# Side-chain swaps in a minibinder against a bifidobacterial cytidylyltransferase

The target is 2-C-methyl-D-erythritol 4-phosphate cytidylyltransferase from Bifidobacterium bifidum, or possibly one domain of it. The site combines hydrophobic helix and strand residues with acidic side chains and histidines, and faces the second and third helices of a 71-residue binder. All structures here are computed, and every judgement of binding derives from those models rather than from measurement.

Target sequence: MTPNPRTICIDVDNTLGDYTGALRRYVQDRWGDKYTCPDPTDYDFSWTPGWPFTGRPDRFRKVHSKAVDNGLYELELAYPHADEALRLIHDAGWRIIIATARKDDGGALPVWLADNHIPYDGIHYGDKLDVRASVLVDDRPDTIRAGVAAGLHVFKPAHEYCQWGGGIVFRDWMDVPCLLEVL

Starting binder: SLREQARRYGADERTFQKLFRILQRYNRWHRRQTGLAAARPTEDGPGFTPATLDLFEPMLELYAAIQARNQ

In silico complex, binder last:
Amino acid sequence: MTPNPRTICIDVDNTLGDYTGALRRYVQDRWGDKYTCPDPTDYDFSWTPGWPFTGRPDRFRKVHSKAVDNGLYELELAYPHADEALRLIHDAGWRIIIATARKDDGGALPVWLADNHIPYDGIHYGDKLDVRASVLVDDRPDTIRAGVAAGLHVFKPAHEYCQWGGGIVFRDWMDVPCLLEVL
Amino acid sequence: SLREQARRYGADERTFQKLFRILQRYNRWHRRQTGLAAARPTEDGPGFTPATLDLFEPMLELYAAIQARNQ
Repeated sequence: MTPNPRTICIDVDNTLGDYTGALRRYVQDRWGDKYTCPDPTDYDFSWTPGWPFTGRPDRFRKVHSKAVDNGLYELELAYPHADEALRLIHDAGWRIIIATARKDDGGALPVWLADNHIPYDGIHYGDKLDVRASVLVDDRPDTIRAGVAAGLHVFKPAHEYCQWGGGIVFRDWMDVPCLLEVL
Repeated sequence: SLREQARRYGADERTFQKLFRILQRYNRWHRRQTGLAAARPTEDGPGFTPATLDLFEPMLELYAAIQARNQ
């Protein structure tokens, strides 16, 4: 099946919005200076030292769930220039599908997108490859690898944990509309 | 030079000029965003910010990937 040539699929957490920063603020509000909360070195946060859930994946899920109950998704900050970049992408004629693996965010995503002035044509909850986009923007190593194997153009943020496995790194959201002009 | 870099990825002159114009628009935005004076960048690099120059290799990698699919 041929991917849709003018559809771009864009992940949310740690791609459009700074999930790590929001989680850090929650942990620091709750436990103060006890934890350093460094940027993750693995997509699985439980492998990163300096967090209350280090070495304990079940504890990560509990802390995450509690953070969500306390406004994590609503307080997540959009990465710089994401709104400007997606506006350029949309004005260039791309169909924008925002895709997320979030299971239950209490309806936070549409509100968050509106509050951050991020244009989109649809939201997809589930497997990112089901969108059938021609371009994928994501930070998750498994998803990046799958997108590359499926023949998509994959762009990824410059996070330490996704430097391998293909795809093109971007360091500012404004890189993405420029890269799309090459297509 | 940027032209020589593009040639190493198989880009002809028309393709180089297209990519160079994209890079120029990014440079203008980046200089404005970071408070730098406007500059007219050259094909050898001067006038581009370091962040702008860093984008050119990814642009060429994408161009090369597209060419490989079309063959």

Each variant is built on and compared with the reference, the best design so far. Swaps are always in the binder, and target residues are identified as such.

## 1. Y26L and R69Y

Y26, on helix 2, lies against target M174, D175 and C178 and hydrogen-bonds to D175. R69, on helix 3, bonds to target H153 and the G151 backbone. Predicted affinity following both swaps turns out far lower. No reliable pose emerges, perhaps because leucine cannot hydrogen-bond and tyrosine cannot reproduce arginine's bonds.

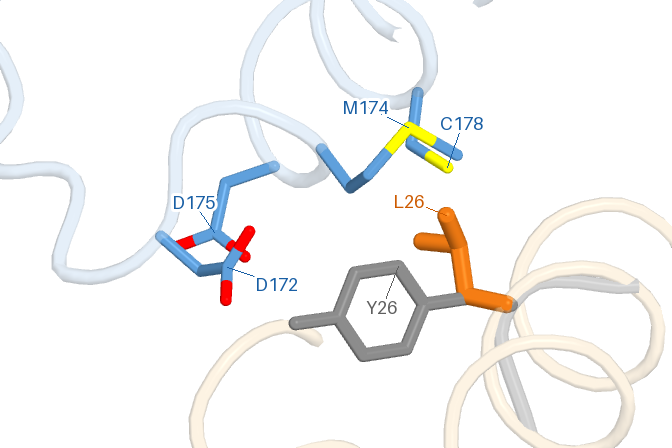
Y26L overlaid on the earlier pose near target M174, D175 and C178, with the old side chain gray, the new orange and the target blue. Only one of the repeated predictions is pictured each time, with dashes for its possible hydrogen bonds; a bond that most other predictions lack is treated as absent in the text.

## 2. R25Q and Y63L

R25 forms a salt bridge with target E181, while Y63 grazes target V182. Modelled binding is essentially unaffected by the pair. Q25 only brushes E181 and L63 remains peripheral, suggesting that the salt bridge is dispensable.

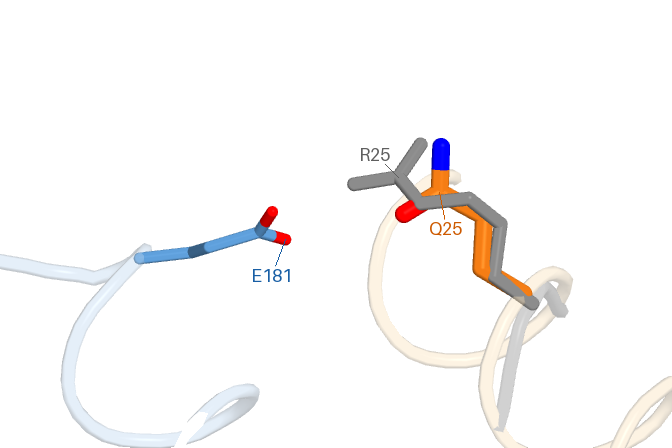
R25Q beside target E181.

## 3. M59L and L62Q

On helix 3, M59 rests on target V182, and L62 sits among target H153, F155, I168, L179, V182 and L183. The variant behaves as a severely compromised binder in the prediction. It docks differently, with both new residues against target L77 and Q62 bonding to target D18 and R25. A polar amide probably suits the original hydrophobic pocket poorly.

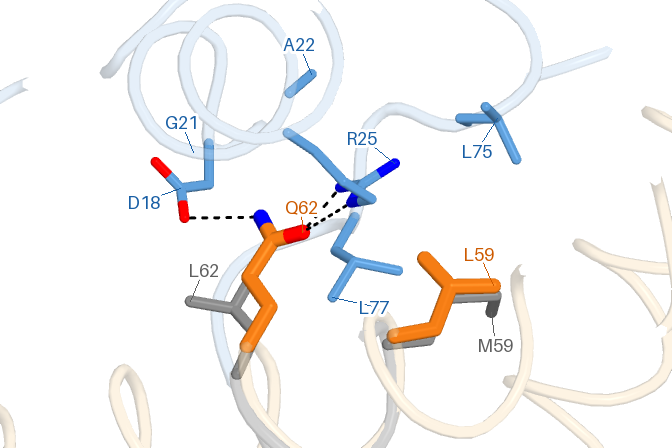
L62Q and M59L near target D18, G21, R25 and L77, with the old binder overlaid on the new pose.

## 4. Q33E and Y63F

Q33, on helix 2, touches and hydrogen-bonds to target H81; Y63 is marginal to target V182. Carrying both swaps, the modelled complex appears more stable, and becomes the reference. E33 and F63 make the same contacts as their predecessors. A carboxylate may partner histidine better, but neither swap can be credited alone.

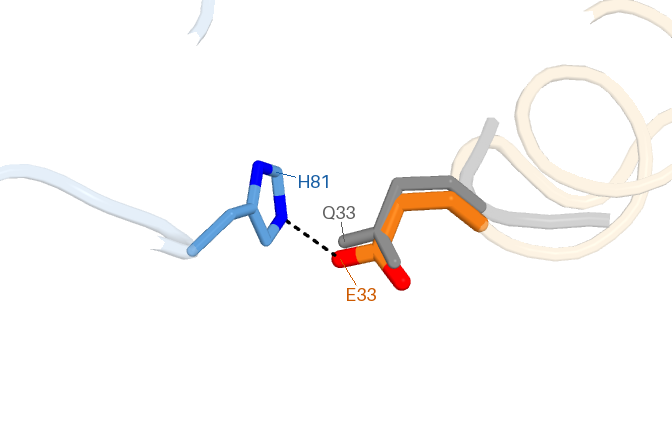
Q33E beside target H81.

## 5. L55A and R69H

L55, on helix 3, covers target D175, C178 and L179, while R69 bonds to target G151 and H153. Computed affinity following these swaps is much lower. The binder finds no dependable placement. Alanine presumably leaves a hydrophobic surface uncovered, and histidine lacks arginine's reach.

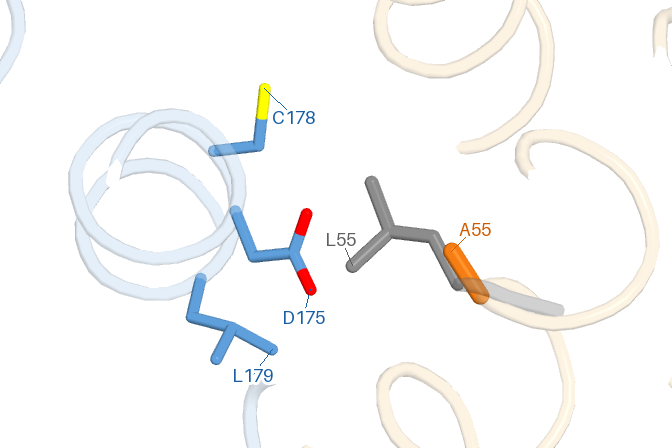
L55A overlaid on the earlier pose near target D175, C178 and L179.

## 6. Y26R and L62Y

Y26 lies over target M174, D175 and C178, and L62 fills the pocket beside target F155. Predicted binding is greatly diminished by the pair, with no credible pose. Arginine may pack less well than the ring, and tyrosine may bring too much bulk and polarity to the pocket.

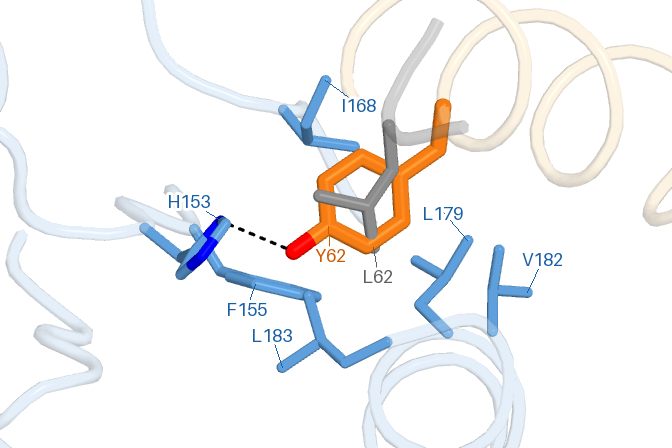
L62Y among target H153, F155, I168, L179, V182 and L183.

## 7. L62F and F63H

L62 occupies the pocket, while neighbouring F63 skims target V182. The variant is predicted to be a weaker binder. F62 nevertheless touches the whole pocket, H63 stays marginal, and binder K18 gains bonds to the backbone of target V182 and L183. These contacts do not explain the decline.

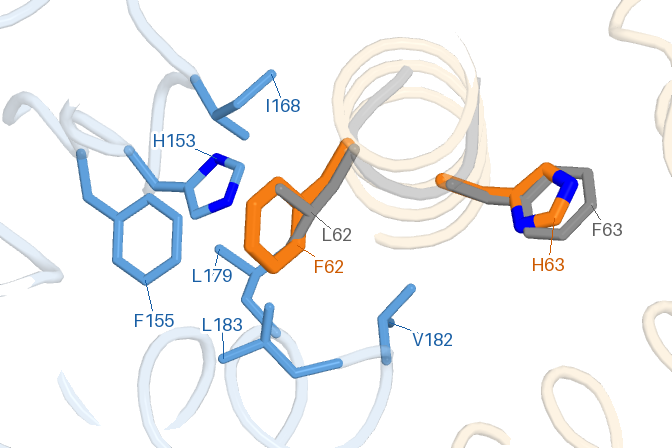
L62F and F63H near target F155, L179, V182 and L183.

## 8. K18Y and L55H

K18, on helix 2, bonds to the backbone of target E181; L55 covers target D175, C178 and L179. With these swaps, the computed complex appears far less stable. Its arrangement is uncertain, but a polar imidazole plausibly fits poorly where leucine met nonpolar side chains.

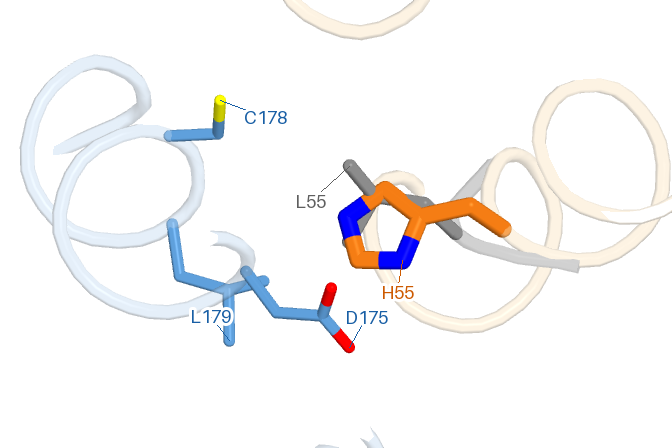
L55H overlaid on the earlier pose near target D175, C178 and L179.

## 9. I22Y and E61N

I22, on helix 2, nestles against target C178 and E181, whereas E61 only brushes target I168. Predicted affinity turns out much lower, and the docking is unresolved. Crowding by tyrosine against the target helix is one possible cause.

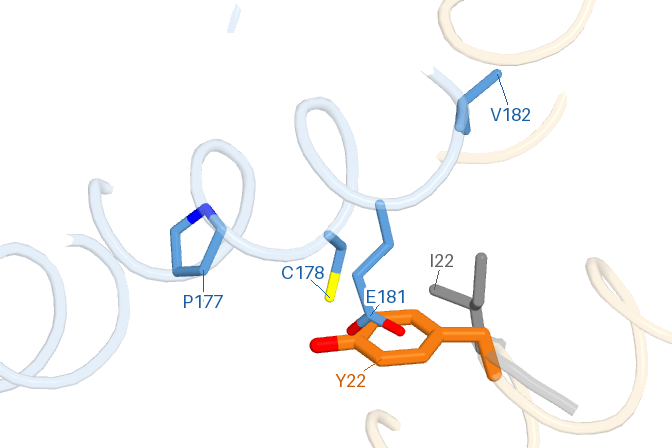
I22Y overlaid on the earlier pose near target C178 and E181.

## 10. K18Q and W29L

K18 bonds to the target E181 backbone, and W29 spans target H81 and M174. Modelled binding is sharply diminished. Q18 makes no lasting contact, and L29 merely grazes target L88 and M174. Although M59 gains target C178, binder I22, Y26 and E33 each lose an interaction, suggesting that the broad indole helps seat helix 2.

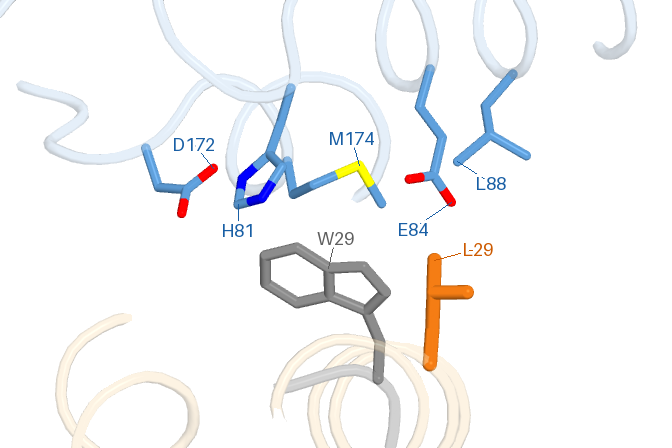
W29L near target H81, L88 and M174.

## 11. L19E and E61R

L19, on helix 2, leans on target V182, and E61 lies at the edge of target I168. The variant behaves as a far poorer binder in the model, without a trustworthy pose. Placing a charge against valine is probably costly, though R61 may contribute.

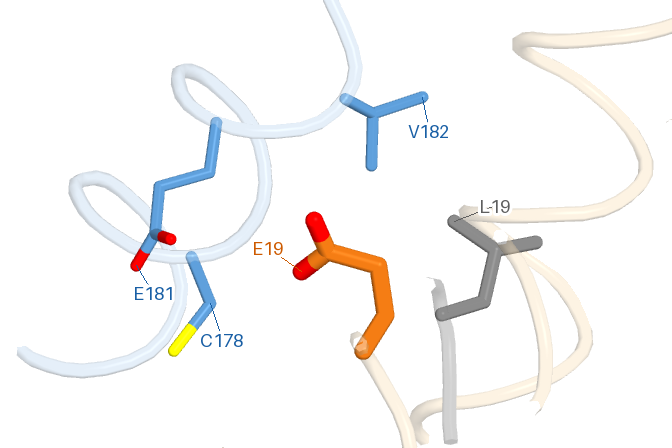
L19E overlaid on the earlier pose near target C178, E181 and V182.

## 12. E33Y and P58V

E33 bonds to target H81, while P58, in helix 3, lightly touches target I168, V169 and L179. Carrying both swaps, the predicted complex appears less stable. V58 packs against L179, but Y33 has no persistent partner and L62 loses target H153. The lost histidine contacts may outweigh the added packing.

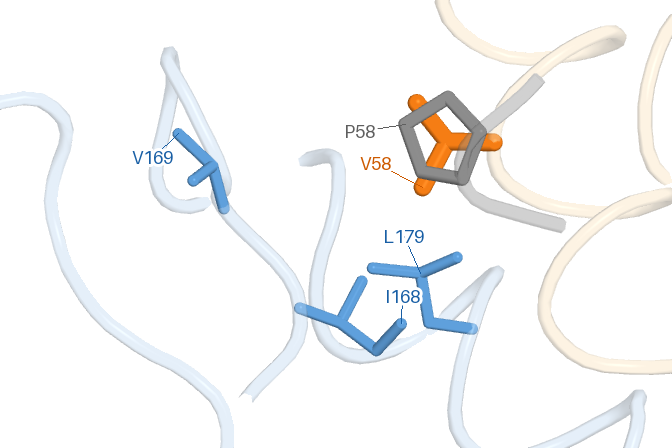
P58V near target I168, V169 and L179.

## 13. P58A and A65E

P58 skims target I168, V169 and L179, and A65, further along helix 3, has no steady partner. Computed affinity following the pair is higher, making this the reference. A58 keeps the light contacts, while E65 packs against and bonds to target H153. R69 adds packing on target G151, and L19 loses target V182. The new bond could help, as could removing proline from a helix.

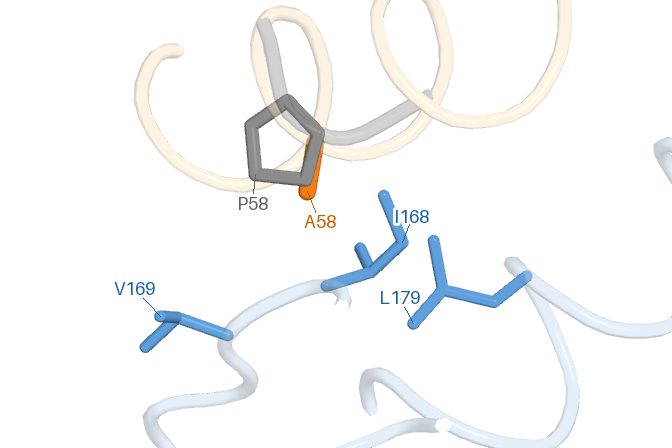
P58A near target I168, V169 and L179.

## 14. K18F and E65S

K18 bonds to the target E181 backbone, and E65 to target H153. Predicted binding is practically unaffected, so the reference stands. F18 rests on E181, S65 makes no steady contact, and M59 gains target C178. Either the two bonds matter little or the new packing compensates.

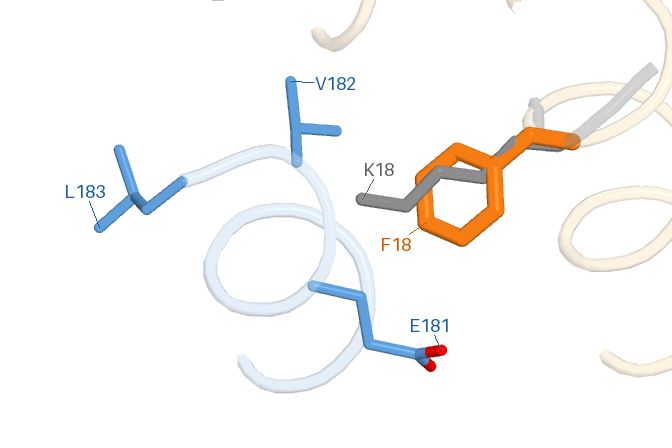
K18F near target E181, V182 and L183.

## 15. M59F and L62E

M59 contacts target V182, beside L62 in its pocket. The variant is modelled as a greatly compromised binder. No convincing pose is found, consistent with the cost of burying a carboxylate, although the bulkier F59 may also interfere.

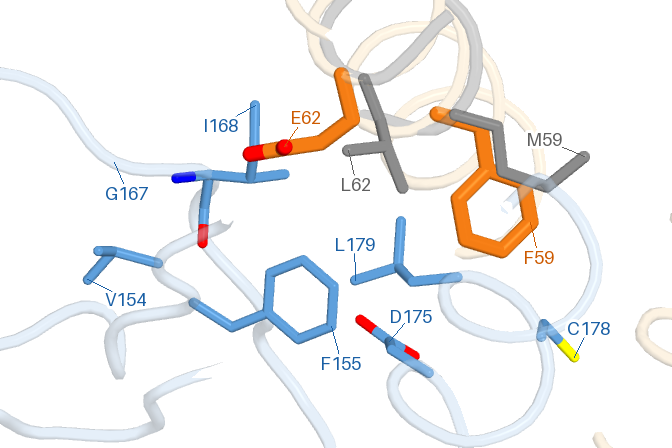
L62E and M59F overlaid on the earlier pose near target F155, I168, C178 and L179.

## 16. Y26Q and L62M

Y26 packs along the target helix and bonds to its D175; L62 fills the pocket. With both swapped, the computed complex appears less stable. Q26 retains the D175 bond and C178 contact, but exchanges packing on target M174 for a backbone bond. M62 misses target L179 and E65 loses packing on target H153, while L19, W29 and H30 gain contacts. Reduced nonpolar packing may account for the decline.

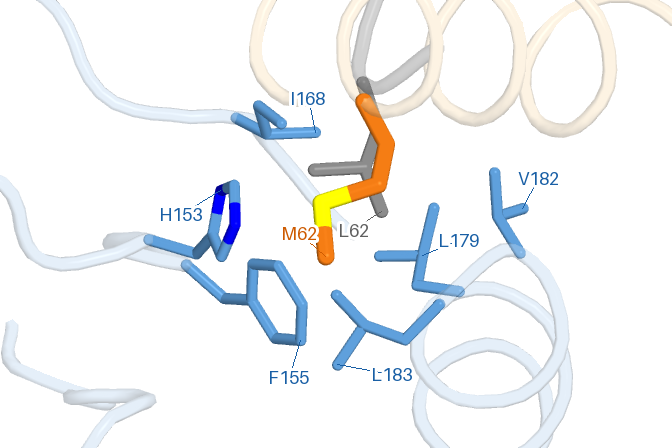
L62M among target H153, F155, I168, L179, V182 and L183.

## 17. R8Q and E61Q

R8, on helix 1, has no regular target contact, and E61 grazes target I168. Predicted affinity turns out about unchanged. Both glutamines remain equally peripheral, which probably explains the tolerance.

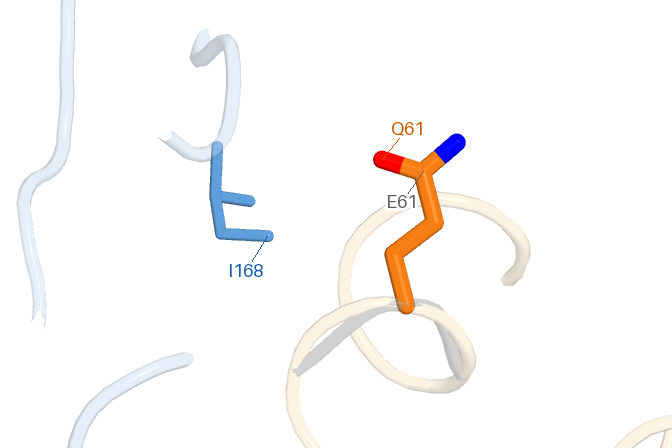
E61Q beside target I168.

## 18. E61Q and L62V

E61 borders target I168, and L62 reaches across the pocket to target H153. Modelled binding is little affected. V62 gives up H153 but keeps the hydrophobic partners, and Q61 now packs on I168. E65 shifts its packing from H153 to I168, R69 loses some loop contacts, and L19 regains target V182. A smaller aliphatic residue seems acceptable in this setting.

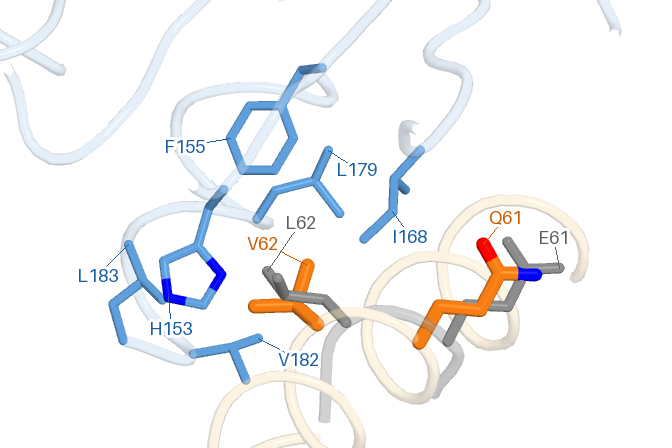
L62V and E61Q near target H153, F155, I168 and L179.

## What the target wants from a binder

The best design is variant 13, which carries Q33E, P58A, Y63F and A65E and is predicted to bind far better than the starting design, with a confidently modelled interface.

Final binder: SLREQARRYGADERTFQKLFRILQRYNRWHRRETGLAAARPTEDGPGFTPATLDLFEAMLELFAEIQARNQ

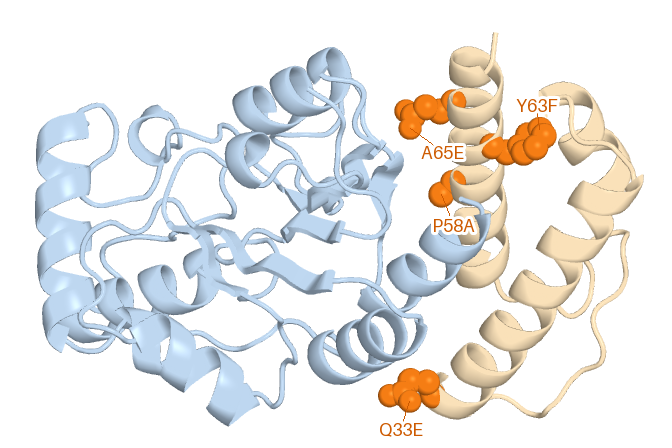
The final complex, with the target pale blue, the binder pale orange and the changed side chains as orange spheres.

Because swaps come in pairs, preferences at single positions are inferences. The predictions favor a compact aliphatic residue, leucine or perhaps valine, at binder position 62, facing target F155, I168, L179, V182 and L183. Around it, they favor keeping I22, L55 and M59 against the target helix bearing C178 and V182, with the aromatic Y26 and W29 over target M174.

At the edges, the favored design places E33 against target H81, and E65 and R69 against target H153, although E65 appears replaceable. Alanine suits position 58, while positions 8, 18, 25, 61 and 63 each accept some change. The predictions argue against polar, charged or aromatic residues at 62, charge at 19, added bulk at 22, and giving up Y26, W29, L55 or R69.